The target is Cupin 2, conserved barrel, from Rubrobacter xylanophilus.

Target sequence: MNRSERQMVENAQVVKADSRPIKHLPGRTLRWLVDRSVGTTATAVLENLLPPDGFVPSHYHGVEEILVCIEGQGEFQVDGRTHKFSEDDIIIVPPRRMHGFRNVGDKHMRVLAIFSSADPDVTWQDSRYAANLWRSDSTLHGS

Starting binder: MEGLTEEEKKKIAEEVIELLQKFLKELQKELEEAKKKGGSAENLKKIKMLEDKIEILKMLIYYAQKLYEKKNYNLVISLQQGAKDLQ

Predicted complex (target, then binder):
Amino acid sequence: MNRSERQMVENAQVVKADSRPIKHLPGRTLRWLVDRSVGTTATAVLENLLPPDGFVPSHYHGVEEILVCIEGQGEFQVDGRTHKFSEDDIIIVPPRRMHGFRNVGDKHMRVLAIFSSADPDVTWQDSRYAANLWRSDSTLHGS
Amino acid sequence: MEGLTEEEKKKIAEEVIELLQKFLKELQKELEEAKKKGGSAENLKKIKMLEDKIEILKMLIYYAQKLYEKKNYNLVISLQQGAKDLQ
């Protein structure tokens, strides 16, 4: 690790959400608002934007995840059960707990995902889902 | 999509699926040509990149077909941008 990588910011850092690239996945778009690529060491924040009928398929992570519904109306699935997941609701998802959610409203649903890792993993229940597209990486961009 | 009938959306969704399938064939051809060029480090990296793009595009096509079957034409159409990002 070189010196620039060890010199973490001692002061607050501003990251503008509209500077973050948008990824287009089945059922929604997502943006990594902050993660290791912009200097976090312990956490990451992901924004999911689900159009009507949008979805995040069943999956799990190796770390704790907190889901915050910023706007919209949805349903959250875990352990074969369905829960309401709407504006101002917060869900704590333990590590390795299979879950998913979907937009059941007629407007866009916006959900923040907060991870206890700066570079979280994902495992999709459906193995046909390409796992590497979700992660914050640049392998497909030839960098 | 405002102002479009369901039949118009259906036709656009069908066109998107056809474009995705055409792009997959192009990538597969490109991969086969790269495999003929041998094992330089640069070429092996290109092969891996093409294999990754093909895996993603197959996923996009699979979900596009599933969404089309459910008549979620707007969600099919949105996948075109995901494929453009692979170019």

All structures and outcomes here were computed, and none was checked by experiment.

## Mutant 1

Three swaps were made in the binder's second helix: methionine 59 to phenylalanine, leucine 60 to methionine and tyrosine 63 to leucine. All three original residues touched the target's Pro26, and Tyr63 also met Phe55 and Tyr129 and hydrogen-bonded to Asp126. The modelled interface deteriorated, leaving the starting design as the reference. No reliable pose emerged, though losing the tyrosine's ring and hydroxyl may have contributed.

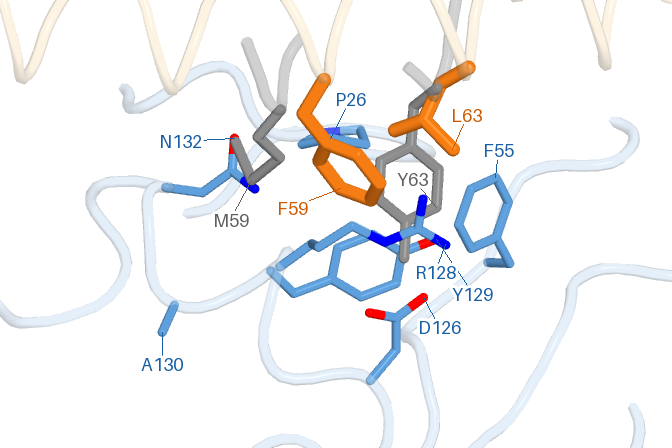
Methionine 59 to phenylalanine and tyrosine 63 to leucine near target Pro26, Asp126 and Tyr129, with old side chains gray, new ones orange and target residues blue. Here and below, any dashes link polar atoms that lie close in one sampled model; only those that persist from model to model count as bonds in the text.

## Mutant 2

Lysine 53 went to arginine, isoleucine 56 to valine and leucine 60 to alanine. The first two had rested against the target's Leu140, and the third against Pro26. The predicted loss was large. The binder could not be placed confidently, perhaps because shortening two neighboring side chains thinned its hydrophobic face.

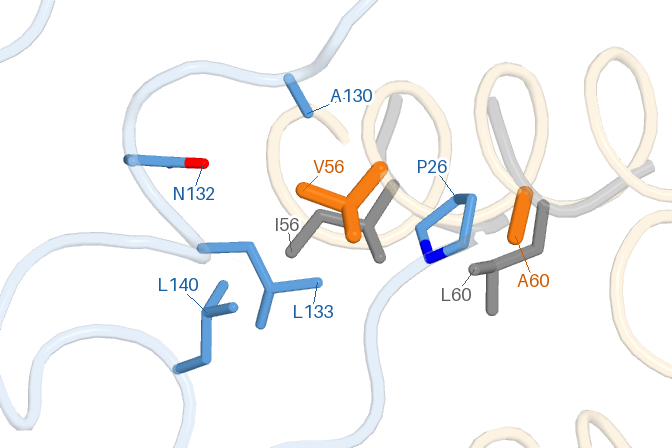
Isoleucine 56 to valine and leucine 60 to alanine, overlaid on the reference pose near target Pro26, Leu133 and Leu140.

## Mutant 3

The swaps were leucine 67 to phenylalanine, glycine 82 to alanine and aspartate 85 to glutamate. Leu67 had touched the target's Phe55, while the other two, in the third helix, only grazed its His24. Predicted affinity increased, and this became the reference. Phe67 reached target Pro26 as well as Phe55, Ala82 settled against His24, and Glu85 hydrogen-bonded to that histidine. Each larger side chain plausibly closed a gap, though their contributions cannot be separated.

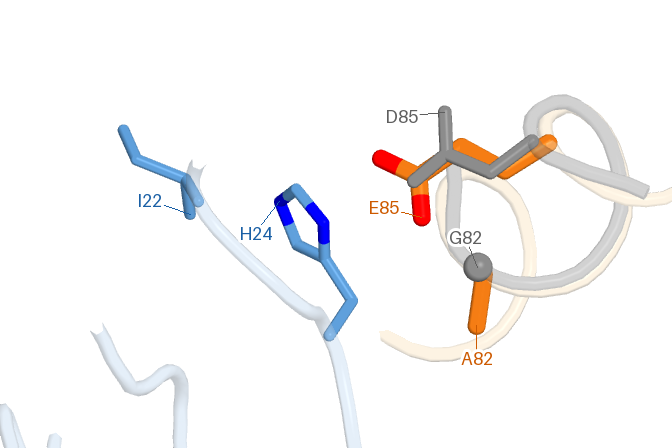
Aspartate 85 to glutamate and glycine 82 to alanine beside target Ile22 and His24.

## Mutant 4

This mutant changed lysine 45 to tryptophan, tyrosine 62 to leucine and leucine 86 to phenylalanine. Tyr62 had lain against the target's Arg128 and hydrogen-bonded to it; the others were peripheral. It was predicted to bind far worse. The pose was uncertain, but leucine cannot supply that hydrogen bond, which may explain part of the loss.

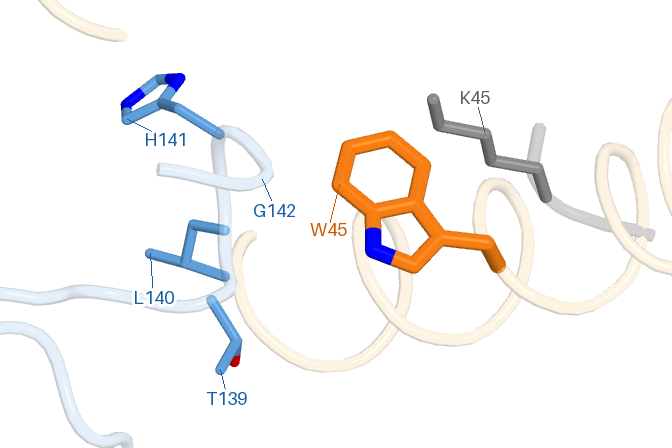
Lysine 45 to tryptophan near target Leu140, His141 and Gly142.

## Mutant 5

Isoleucine 56 to valine was paired with serine 78 to methionine. Ile56 had touched the target's Leu133 and Leu140, while Ser78 had no lasting partner. Predicted affinity held level, and the reference stayed. Val56 kept both leucines and added target Ala131, and Met78 reached His24 and Arg28. Valine thus seemed tolerable, making it a less likely cause of the loss in mutant 2.

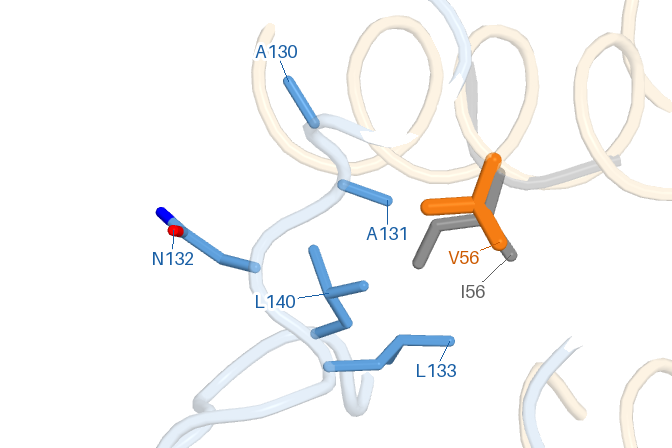
Isoleucine 56 to valine among target Ala131, Leu133 and Leu140.

## Mutant 6

Methionine 49 became isoleucine and asparagine 72 became leucine. Met49 had brushed the target's His141, and Asn72, in a binder loop, had hydrogen-bonded to Asp53. The modelled interface was essentially unchanged, and neither swap was kept. Ile49 remained marginal and Leu72 still leaned on target Asp53, suggesting that the hydrogen bond was dispensable.

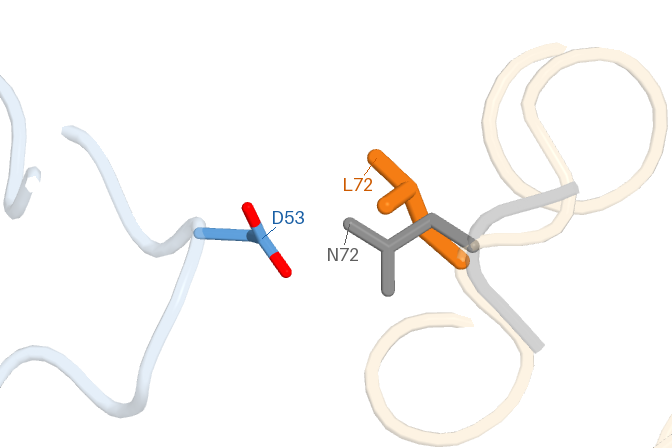
Asparagine 72 to leucine beside target Asp53.

## Mutant 7

Here lysine 45 went to asparagine, methionine 49 to histidine and leucine 75 to valine. Only Leu75 had made a firm contact, with the target's Asp53. A much weaker binder was expected. No dependable pose was found; valine, shorter and less comfortable in a helix, is one suspect.

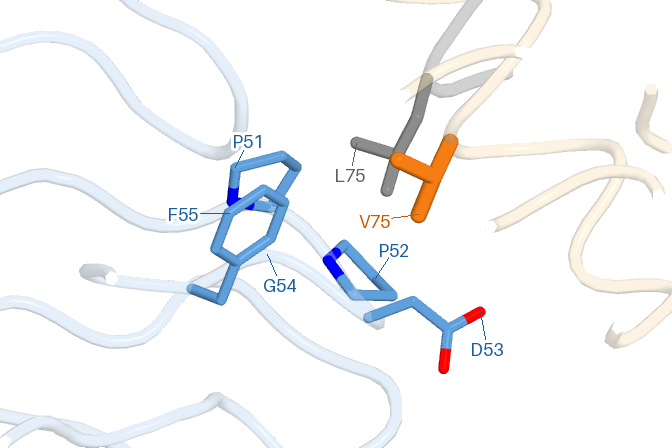
Leucine 75 to valine near target Pro51, Asp53 and Phe55.

## Mutant 8

Lysine 53 to isoleucine came with tyrosine 63 to methionine and asparagine 72 to arginine. Lys53 had skimmed the target's Leu140, Tyr63 had bridged Pro26, Phe55, Asp126 and Tyr129, and Asn72 had bonded to Asp53. Predicted affinity decreased sharply. The placement was unreliable, but removal of Tyr63, shared with mutant 1, was a plausible cause.

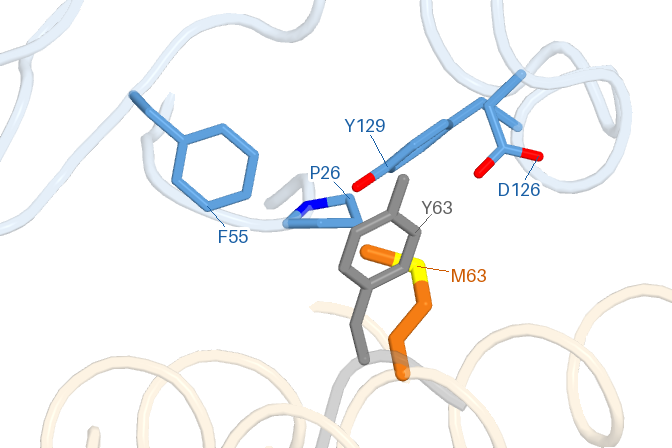
Tyrosine 63 to methionine amid target Pro26, Phe55, Asp126 and Tyr129.

## Mutant 9

In the third helix, leucine 75 went to phenylalanine, glutamine 81 to glutamate and glutamate 85 to lysine. Leu75 had touched the target's Asp53, and the other two its His24. The modelled interface deteriorated badly. No convincing pose remained, so crowding at position 75 and altered charge around the histidine are only possible explanations.

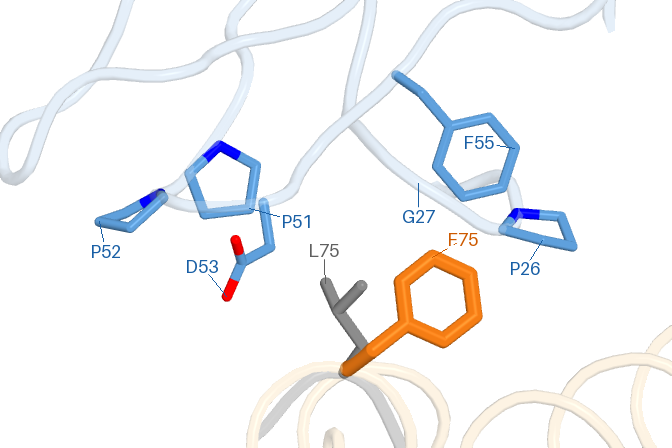
Leucine 75 to phenylalanine, overlaid on the reference pose near target Pro51, Asp53 and Phe55.

## Mutant 10

Methionine 49 became leucine and methionine 59 became tyrosine. The former had grazed the target's His141, and the latter had lain against Pro26, Arg128 and Tyr129. The result was a predicted loss. Leu49 reached target Leu140, but Tyr59 lost Arg128, and the binder's Asn72 lost its bond to Asp53. Together with mutant 1, this suggested that a ring fitted poorly at position 59.

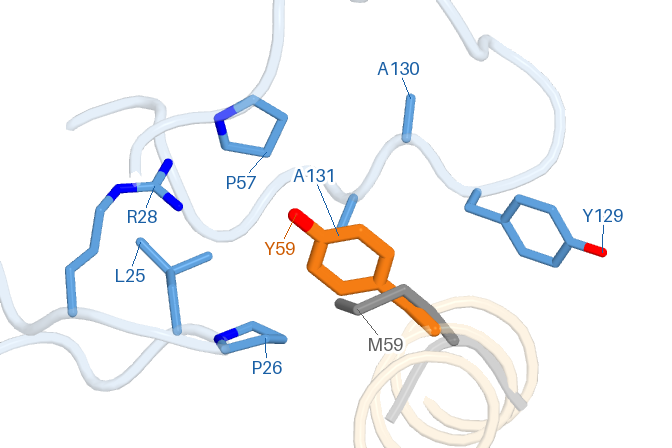
Methionine 59 to tyrosine near target Pro26, Arg128 and Tyr129.

## Mutant 11

The swaps were methionine 49 to tryptophan, tyrosine 62 to aspartate and glutamate 85 to threonine. Met49 was peripheral, whereas Tyr62 and Glu85 had hydrogen-bonded to the target's Arg128 and His24, respectively. This mutant was predicted to bind much worse. Its pose was unresolved; both shorter replacements may have fallen short of their partners, despite aspartate's charge complementing arginine.

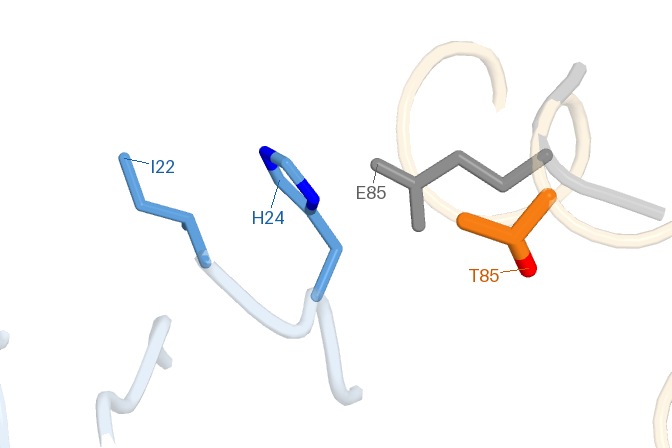
Glutamate 85 to threonine, overlaid on the reference pose beside target Ile22 and His24.

## Mutant 12

Methionine 59 went to serine, leucine 60 to tyrosine and serine 78 to methionine. Met59 and Leu60 had shared the target's Pro26, with Met59 also touching Arg128 and Tyr129; Ser78 had no steady contact. The modelled interface improved, giving a new reference.

Ser59 hydrogen-bonded to the target's Arg128 backbone and Asn132, Tyr60 covered Pro26, and Met78 met Arg28. The binder's Glu85 gained a bond to the His24 backbone, while its Asn72 lost the one to Asp53. A small polar residue beside a ring may have suited this surface better than two flexible hydrophobic chains, although no swap was tested alone.

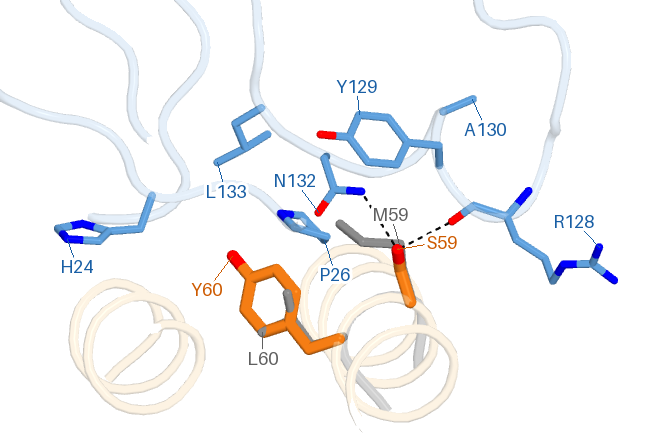
Methionine 59 to serine and leucine 60 to tyrosine near target Pro26, Arg128 and Asn132.

## Mutant 13

Aspartate 52 became tyrosine, lysine 53 arginine and tyrosine 60 phenylalanine. The first two had been near the target's Leu140, and Tyr60 on Pro26. Predicted affinity fell steeply. Tyr52 bonded to the target's Asn132 backbone and Phe60 added Leu133, but Arg53 loosened from Leu140 and Glu85 lost its bond to the His24 backbone. These mixed changes did not readily explain so large a drop.

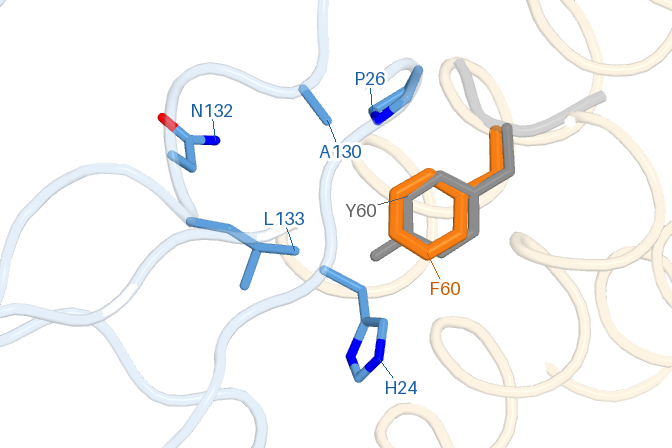
Tyrosine 60 to phenylalanine near target His24, Pro26 and Leu133.

## Mutant 14

Leucine 75 went to alanine, leucine 79 to isoleucine and glutamate 85 to aspartate. The leucines had touched the target's Asp53 and Pro26, respectively, and Glu85 had bonded to both the ring and backbone of His24. A large predicted loss followed. The model gave no trustworthy pose, but reduced reach at positions 75 and 85 may have loosened the third helix from the target.

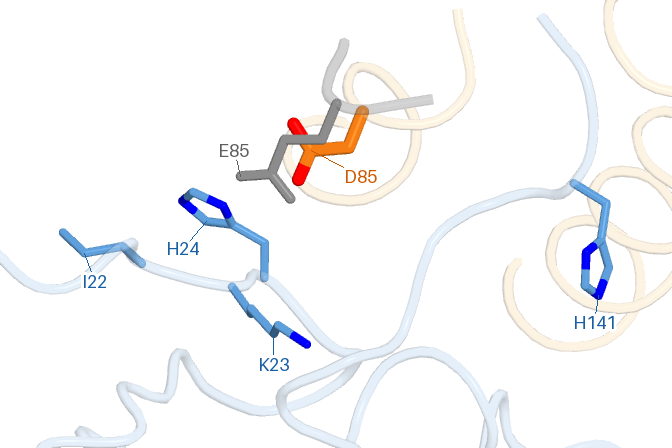
Glutamate 85 to aspartate near target Lys23, His24 and His141.

## Mutant 15

This mutant combined phenylalanine 67 to isoleucine, alanine 82 to valine and glutamate 85 to phenylalanine. Phe67 had spanned the target's Pro26 and Phe55, and the others had engaged His24. It was expected to be a far weaker binder. With the pose in doubt, the cause was unclear, though phenylalanine could not make glutamate's side-chain hydrogen bonds and valine may have crowded the histidine.

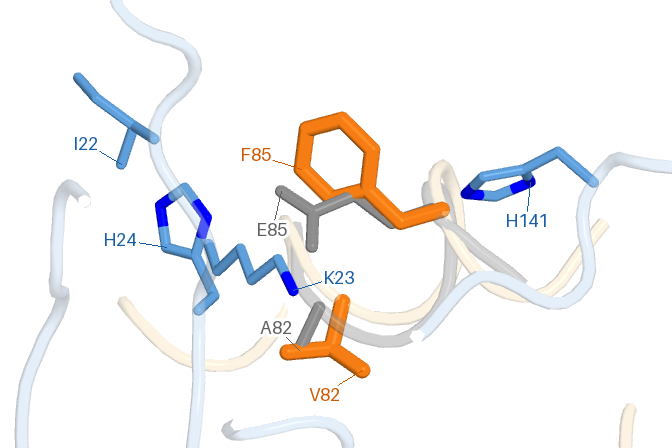
Glutamate 85 to phenylalanine and alanine 82 to valine, overlaid on the reference pose near target Lys23 and His24.

## Mutant 16

Lysine 46 went to threonine and asparagine 72 to leucine. Lys46 had no steady partner, and Asn72 by now simply rested on the target's Asp53. There was a predicted gain, and this became the reference. Thr46 made no lasting contact and Leu72 stayed on Asp53, while the binder's Asn74 bonded to the target's Pro52 backbone and its Glu85 touched Lys23. Leucine may have helped seat the loop once asparagine's bond was gone, but it had brought no gain in mutant 6, and Thr46 could have acted indirectly.

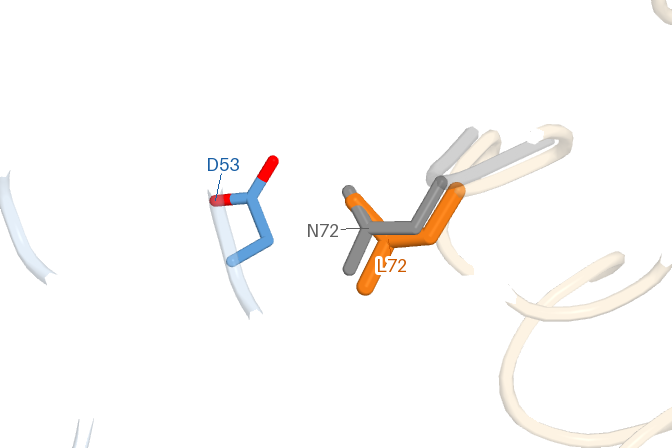
Asparagine 72 to leucine next to target Asp53.

## Mutant 17

Tyrosine 63 became leucine and glutamine 81 became methionine. Tyr63 had touched the target's Pro26, Phe55 and Tyr129 and bonded to Asp126, while Gln81 lay on His24. Predicted affinity decreased. Met81 kept His24, but Leu63 lost Phe55 and Asp126. The binder's Ser59 and Tyr62 also lost their bonds to target Arg128, and Phe67 left Pro26, suggesting that the tyrosine had positioned its neighbors.

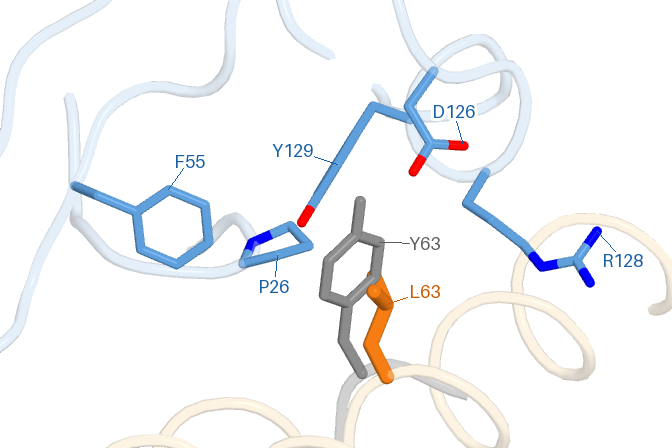
Tyrosine 63 to leucine amid target Pro26, Phe55, Asp126 and Tyr129.

## The final design

Mutant 16 was the best overall, with a confidently modelled interface, and was predicted to bind far better than the start. It carried the swaps from mutants 3 and 12 along with its own.

Final binder: MEGLTEEEKKKIAEEVIELLQKFLKELQKELEEAKKKGGSAENLKTIKMLEDKIEILKSYIYYAQKFYEKKLYNLVIMLQQAAKELQ

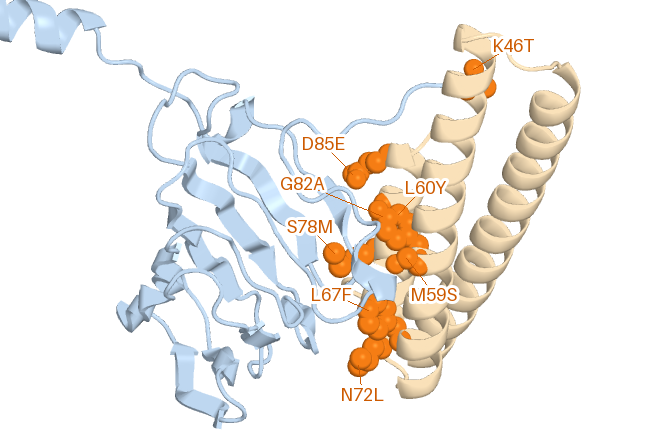
The final complex, with the target pale blue, the binder pale orange and side chains that differ from the start as orange spheres.

The predictions favor rings at binder positions 60, 63 and 67, with Leu79, around the target's Pro26 and neighboring Phe55. Tyrosine suits 62 and 63, where it combines packing with hydrogen bonds to target Arg128 and Asp126. Position 59 appears to prefer a small polar side chain that can reach the Arg128 backbone, and 56 an aliphatic one against Leu133 and Leu140.

At the target's His24, the models favor alanine at binder position 82 and glutamate's reach at 85. Leucines at 72 and 75 cover target Asp53, and Met78 meets Arg28 and Pro51. The changes to avoid are rings at 59 and replacements of Tyr62, Tyr63, Leu75 or Glu85, all of which accompanied predicted losses, though always alongside other swaps.